A protein surface crowded with arginine and lysine poses an awkward chemical problem. These long, flexible side chains are comfortable in water, and a partner must compensate for whatever water it strips from them. The site here, on an ASCH domain-containing protein from Thermoplasmata, combines such residues with a tryptophan and a tyrosine. Every verdict on binding comes from a prediction, and the structures too are computed rather than measured.

Target sequence: MRERSVPVNFTVESLEKPLGERRVKATIRSRGYIRKHGLKPGEKIEVKYRRKRVGFAVIIKVRRMSYDDLYNPEVFQKAGFTSADELIKVVKGFFSWQWRRIKAGKQKMYFIEFRWI

Starting nanobody sequence: EVKLVESGGGLVQPGGSLRLSCAASGSSISSYAMGWYRQTPGKQRDLVADIDTDGSTLYGDSVKGRFTISRDNTKNTVYLQMNSLKPEDTAVYYCYGIDQDDDEYWGQGTQVTVSS

Computed backbone of the complex, before any changes:
Amino acid sequence: MRERSVPVNFTVESLEKPLGERRVKATIRSRGYIRKHGLKPGEKIEVKYRRKRVGFAVIIKVRRMSYDDLYNPEVFQKAGFTSADELIKVVKGFFSWQWRRIKAGKQKMYFIEFRWI
Amino acid sequence: EVKLVESGGGLVQPGGSLRLSCAASGSSISSYAMGWYRQTPGKQRDLVADIDTDGSTLYGDSVKGRFTISRDNTKNTVYLQMNSLKPEDTAVYYCYGIDQDDDEYWGQGTQVTVSS
């Protein structure tokens, strides 16, 4: 019997090793992504790197975050990065059309924290 | 839950003006941030203008001074006045709304073509 899980794909090259070592504990996504995929605490996700399965995890938190939260070491470290600047470069690329509104505080991002199983 | 319908697009000469309207139904827009994005084929959506619930505005750099966003909450409508139009403004213009839960609502778009 096939269990349903939401695939969550990571494409950033620097995340390959942290993902394989299970050091990535969170991802940052839009409200639209969360709504589309029904992501909430307790949901099972299939974590992928460039469309290849890394493993499975369970979402433990989904929380609203601001531009300033990108500078929080807990945030960028759980997302698998070594600095705020590294995380910001990636997030700006994924939120490219929303970026001006995010920096102006007019639009929020969502921090999805998960636990590997 | 708001439904957005854009109108007012069309063909216009460089230097001309056009006024876009975005009529909302299903909910009052008074508690929504409202705005316009545009998209050229093969590119990501580009922010044109945003107007918040308090009337504060945000504009894309390429349209500052030429475009003006406004809202009329009593008519449940948002407007984009587009002056001094350039060929680079050619795009599909989408109205959007963002509610208090950060949910995004989009219209179907209206084509604006600036060509001599």

Numbering runs sequentially along each chain, without an antibody scheme. At the start, the binder's framework lies against target Trp97, Arg100 and Arg101. Its CDR2 loop meets target Arg100, Arg101 and Lys106, while CDR3 reaches target Arg31, Arg35, Arg64, Arg101, Gln107 and Tyr110. Each round mutates the incumbent, the best binder so far, and is judged against it.

Problem: Round 1 combines D50K in CDR2 with D101E in CDR3. How does the variant fare?

Solution: It comes out far behind in the prediction. Binder Asp50 forms a salt bridge with target Arg101, whereas binder Asp101 only grazes target Arg31 and Tyr110. The variant cannot be placed reliably on the target. Lysine facing arginine is a plausible cause, though the two mutations are not separated.

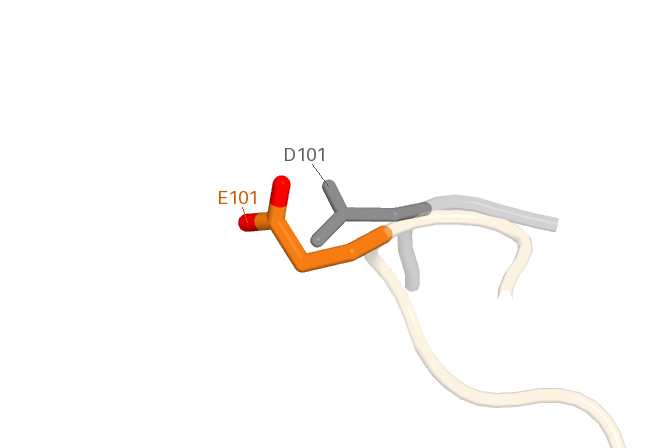
D101E laid onto the incumbent's pose, with the old side chain gray and the new one orange; target residues, blue elsewhere, are too distant to draw. Each close-up shows one of several predicted models, with close polar atoms joined by dashes; a bond that most other predictions lack is treated as absent in the text.

Problem: What follows from D102I and E104Q, both in CDR3, in round 2?

Solution: By the model, binding is much less likely. Binder Asp102 pairs with target Arg64, hydrogen-bonds to target Tyr110 and rests against that ring and target Arg31. Binder Glu104 hydrogen-bonds to target Gln107. No dependable complex emerges, perhaps because isoleucine can make neither of the aspartate's polar contacts.

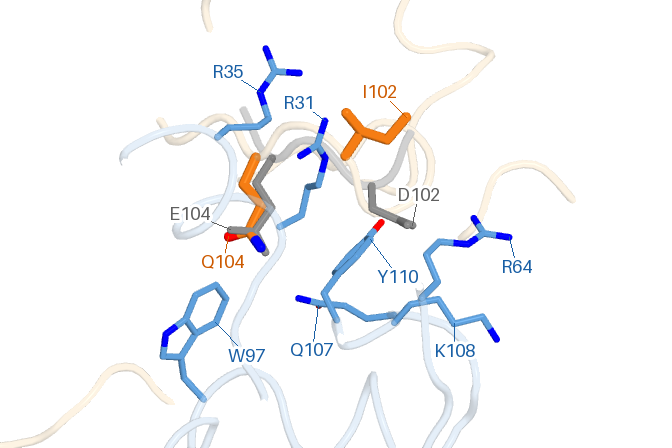
D102I and E104Q among target residues including Arg31, Arg64, Gln107 and Tyr110.

Problem: Round 3 tries G55R in CDR2 and E104D in CDR3. Where does it land?

Solution: The prediction puts it behind the incumbent. Binder position 55 has no steady target contact before or after. At binder position 104, the shorter aspartate loses the hydrogen bond to target Gln107 and merely brushes target Trp97. Binder Arg45 also leaves that tryptophan, although binder Asp102 gains contact with target Lys108. Either the lost contacts or the added positive charge could be responsible.

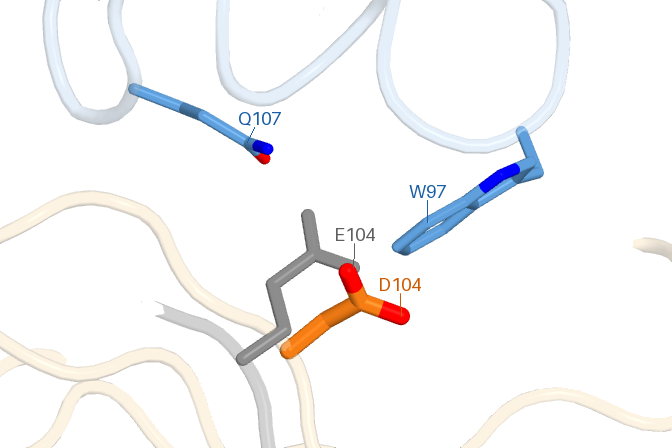
E104D with target Trp97 and Gln107.

Problem: How do Y59R in CDR2 and D102G in CDR3 perform in round 4?

Solution: The pair falls far behind in the prediction, with no trustworthy binding arrangement. Binder Tyr59 hydrogen-bonds to target Arg100 through its backbone, which arginine could in principle also do. Glycine, however, removes the side chain that pairs with target Arg64. Both mutations make the binder more positive, which probably suits this site poorly.

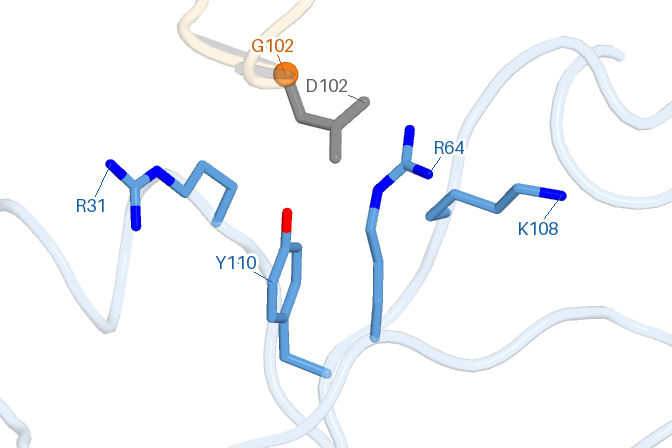
D102G laid onto the incumbent's pose, with target Arg31, Arg64, Lys108 and Tyr110.

Problem: Round 5 changes two CDR3 neighbours, D102E and D103Y. What is the result?

Solution: This variant is much less likely to bind, by the model, and its placement is uncertain. Binder Asp103 forms salt bridges with target Arg31 and Arg35, which neutral tyrosine cannot replace. Glutamate keeps the charge at binder position 102 but extends it by one carbon. Either change might upset the fit.

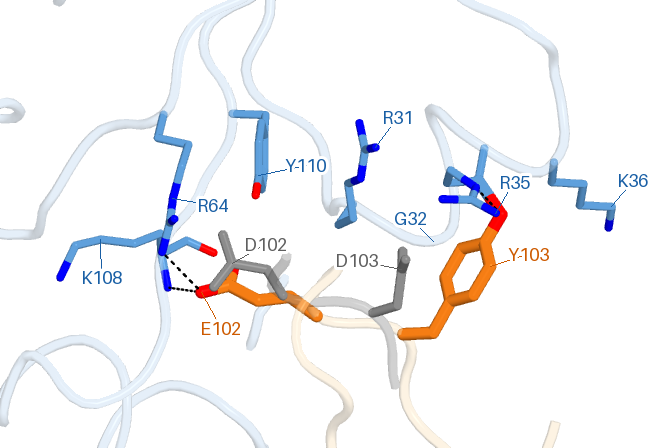
D102E and D103Y near target residues including Arg31, Arg35, Arg64 and Tyr110.

Problem: What happens in round 6, with S56T in CDR2 and Y96S in CDR3?

Solution: The variant trails the incumbent in the prediction. At binder position 96, serine keeps a hydrogen bond to target Arg101 but loses the ring's packing against it. Binder Thr56 bonds to target Lys106 through its backbone, where serine uses its side chain. Binder Asp50 gains a salt bridge to that lysine, and binder Ile98 meets target Gln107. These gains seem insufficient, since binder Tyr37 and Arg45 each lose a contact with target Trp97, and binder Leu58 leaves target Arg101.

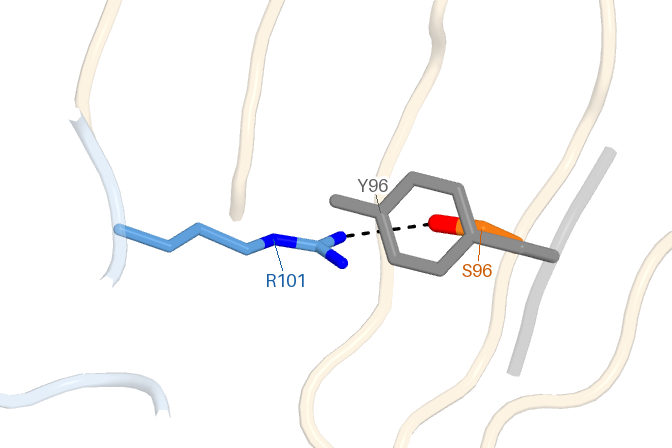
Y96S beside target Arg101.

Problem: Round 7 makes one CDR3 mutation, D102H. How does it compare?

Solution: It finishes far behind in the prediction, without a reliable complex. Histidine is bulkier than aspartate and mostly neutral, so it probably cannot sustain the salt bridge to target Arg64 in the space beside target Tyr110. Here the loss belongs to binder position 102 alone.

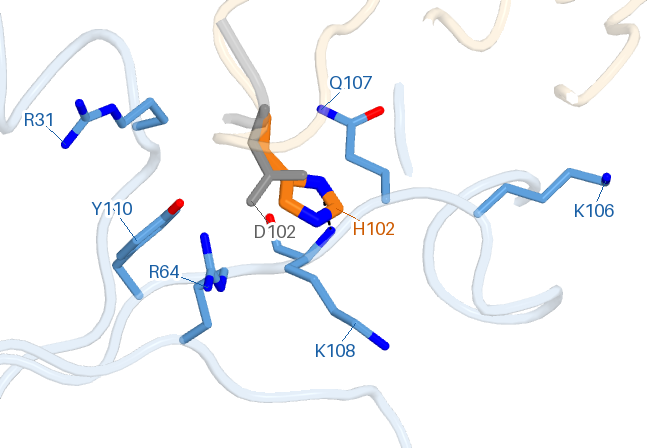
D102H among target residues including Arg31, Arg64 and Tyr110.

Problem: What does D103K, also in CDR3, do in round 8?

Solution: Binding becomes much less likely, by the model, which finds no convincing placement. Lysine puts a positive charge where the binder's aspartate bridges target Arg31 and Arg35, presumably turning attraction into repulsion.

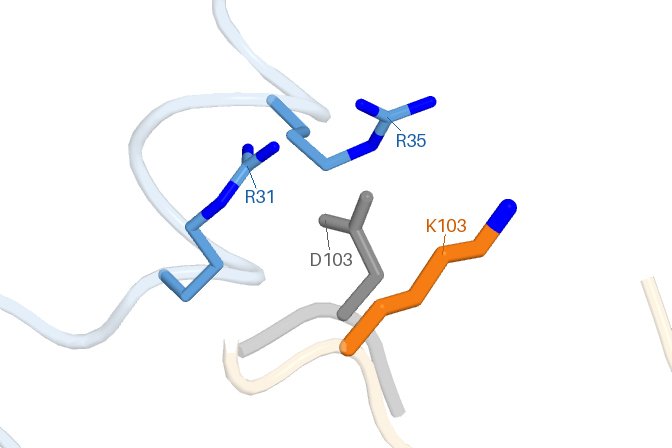
D103K with target Arg31 and Arg35.

Problem: Round 9 pairs L58P in CDR2 with D102I in CDR3. What is the verdict?

Solution: The prediction leaves it far behind and gives no dependable structure for the complex. Binder Leu58 lies against target Arg101 and Lys106, and proline could remove that packing and distort the backbone. Isoleucine again removes the acid facing target Arg64, so the proline's own cost is unknown.

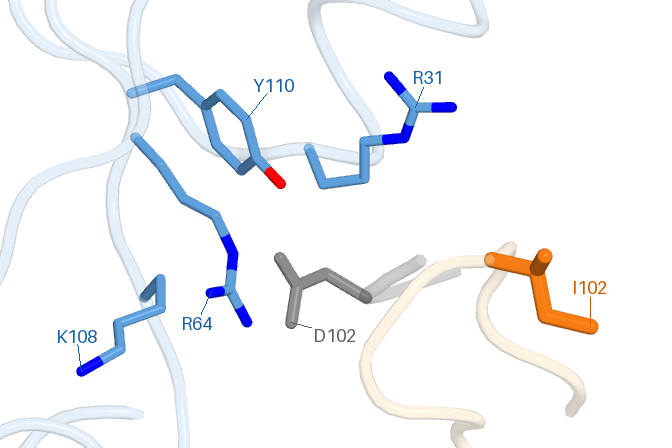
D102I laid onto the incumbent's pose, with target Arg31, Arg64, Lys108 and Tyr110.

Problem: How does round 10 turn out, with D102P and E104I in CDR3?

Solution: By the model, this design is far less likely to bind, and its new contacts cannot be read with confidence. Neither replacement has a polar side chain to offer target Arg64, Tyr110 or Gln107, and proline may also reshape the loop.

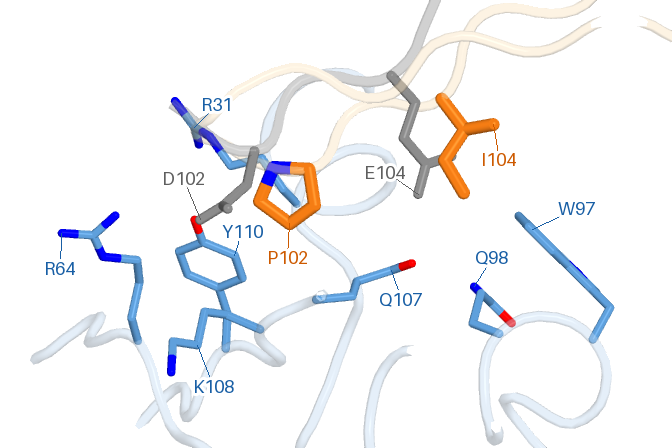
D102P and E104I near target residues including Arg64, Trp97, Gln107 and Tyr110.

Problem: Round 11 makes one CDR2 mutation, D52G. Where does it land?

Solution: It comes out ahead in the prediction and becomes the incumbent, so D52G is carried forward. The salt bridge from binder Asp52 to target Lys106 disappears, and glycine hardly reaches the lysine. However, binder Asp50 now lies against that lysine and pairs with its charge, while binder Ser56 adds a backbone hydrogen bond to it. Removing a side chain may let the lysine settle among better-placed partners.

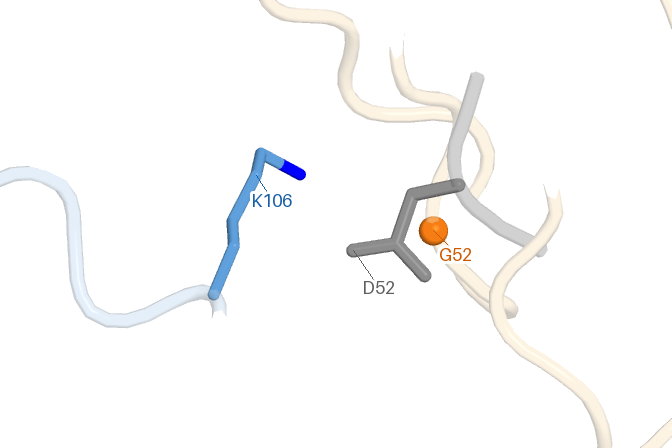
D52G beside target Lys106.

Problem: Round 12 applies D102H to the new incumbent's CDR3. What happens?

Solution: Once more the variant is far behind in the prediction, with no reliable placement. Binder Asp102 still bonds to target Arg64 and Tyr110, and it also nestles against target Arg31 and Lys108. The CDR2 change evidently does not make histidine acceptable in this basic cluster.

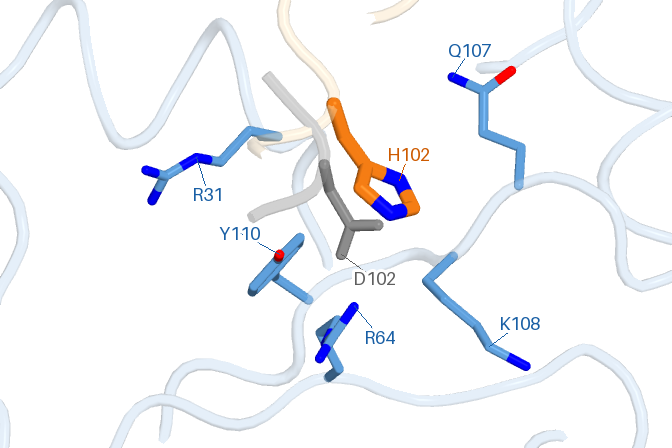
D102H with target Arg31, Arg64, Gln107, Lys108 and Tyr110.

Problem: What is the effect of Y59F in CDR2, in round 13?

Solution: The two designs are about level in the prediction, and the incumbent stays. Binder Phe59 keeps the backbone hydrogen bond to target Arg100, which suggests that the tyrosine's hydroxyl contributes little.

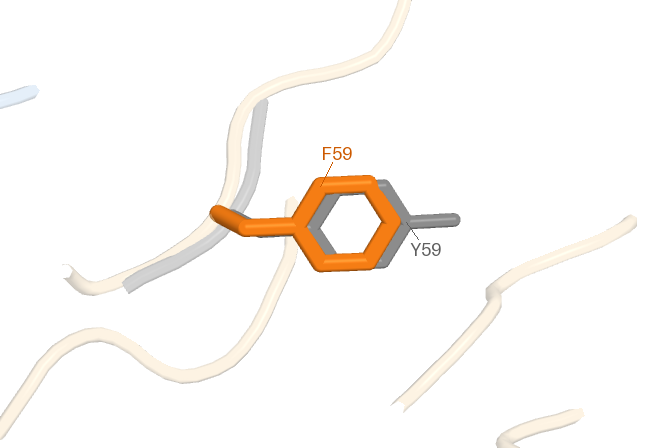
Y59F, with no target residue close enough to draw.

Problem: Round 14 tries D50T in CDR2. How does it fare?

Solution: The model makes it much less likely to bind and cannot settle on a complex. Binder Asp50 now bridges both target Arg101 and Lys106. Threonine is similar in size but uncharged, so the lost charge is the likely explanation.

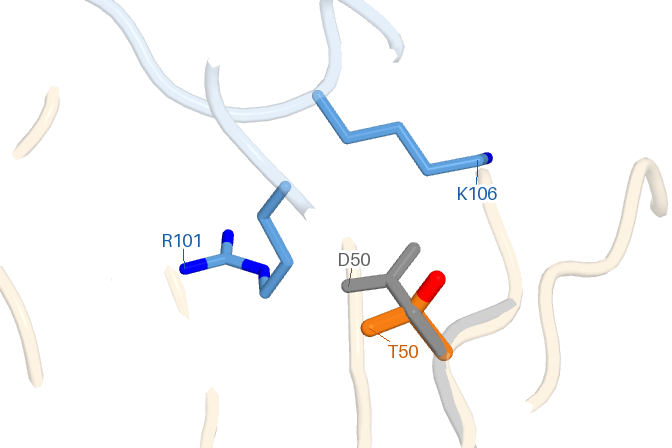
D50T laid onto the incumbent's pose, with target Arg101 and Lys106.

Problem: What follows when round 15 combines D50T with D102N in CDR3?

Solution: The combination lands far behind in the prediction, again without a credible placement. It removes the binder's charged partners for target Arg101, Lys106 and Arg64. Because D50T alone is already so costly, this round cannot tell whether asparagine would be tolerated.

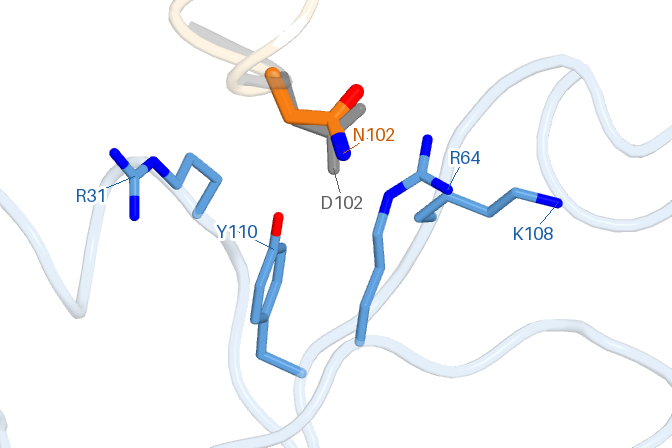
D102N laid onto the incumbent's pose, with target Arg31, Arg64, Lys108 and Tyr110.

Problem: Round 16 brings I98E and E104Q into CDR3. What is the result?

Solution: This design is more likely to bind, by the model, and both mutations join the incumbent. Binder Ile98 only skims target Arg101, whereas glutamate forms a salt bridge with it. Binder Glu104 by now has only faint contact with target Gln107, and glutamine lightly touches that residue and target Arg101. The new bridge is the likelier source of the gain, but neither mutation is tested alone.

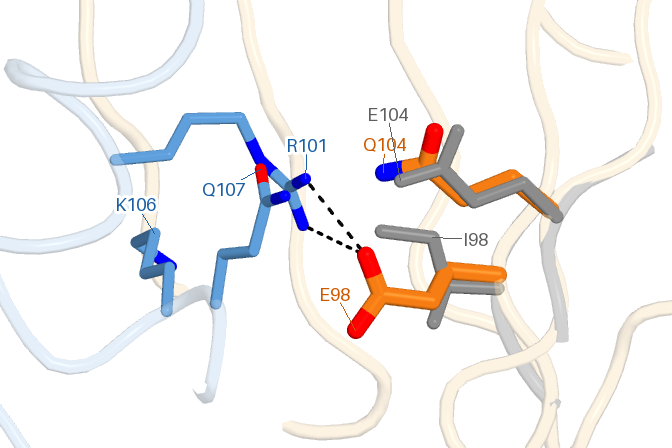
I98E and E104Q with target Arg101, Lys106 and Gln107.

Problem: How do Y96A and D103Y, both in CDR3, perform in round 17?

Solution: They come out far behind in the prediction, and no reliable complex is found. Alanine lacks the ring and hydroxyl with which binder Tyr96 holds target Arg101, while tyrosine lacks the charge that pairs binder Asp103 with target Arg31 and Arg35. Both losses may contribute.

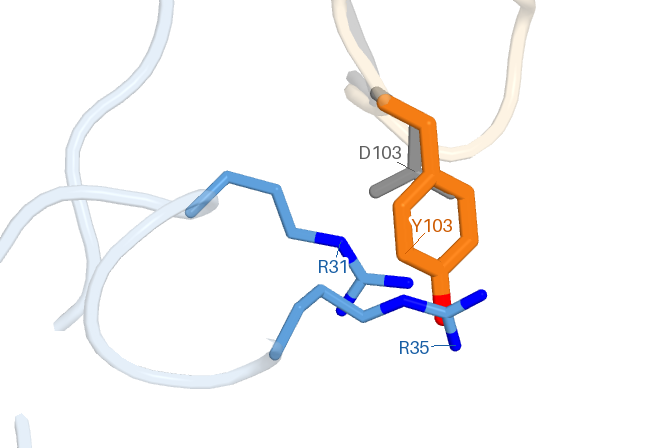
D103Y laid onto the incumbent's pose, with target Arg31 and Arg35.

The best design overall comes from round 16. It carries D52G, I98E and E104Q and stands far ahead of the start in the prediction, with a confidently modelled interface.

Final sequence: EVKLVESGGGLVQPGGSLRLSCAASGSSISSYAMGWYRQTPGKQRDLVADIGTDGSTLYGDSVKGRFTISRDNTKNTVYLQMNSLKPEDTAVYYCYGEDQDDDQYWGQGTQVTVSS

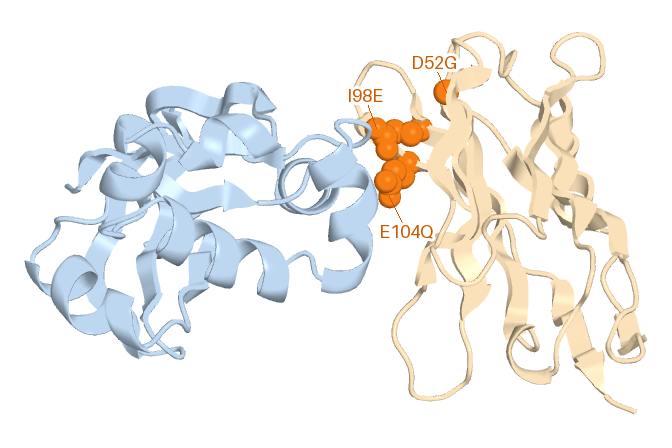
The final complex, with the target pale blue, the binder pale orange and the side chains that differ from the start as orange spheres.

The predictions favor a binder with well-placed acids. Single mutations support binder Asp50 facing target Arg101 and Lys106, binder Asp102 facing target Arg64 and Tyr110, and binder Asp103 facing target Arg31 and Arg35. Binder Glu98, tested together with Gln104, gives target Arg101 another partner. Placement seems to matter beyond total charge, since glycine is preferred to aspartate at binder position 52.

Around these charges, the favored design keeps aromatic and aliphatic packing. Binder Tyr37, Arg45 and Trp106 lie against target Trp97, and binder Leu47, Leu58 and Tyr96 against target Arg101, although none is tested alone. Binder position 59 acts through its backbone and accepts tyrosine or phenylalanine. The changes to avoid, by the model, are neutral or positive replacements for the binder's aspartates at 50, 102 and 103 and, less certainly, a small residue in place of its Tyr96.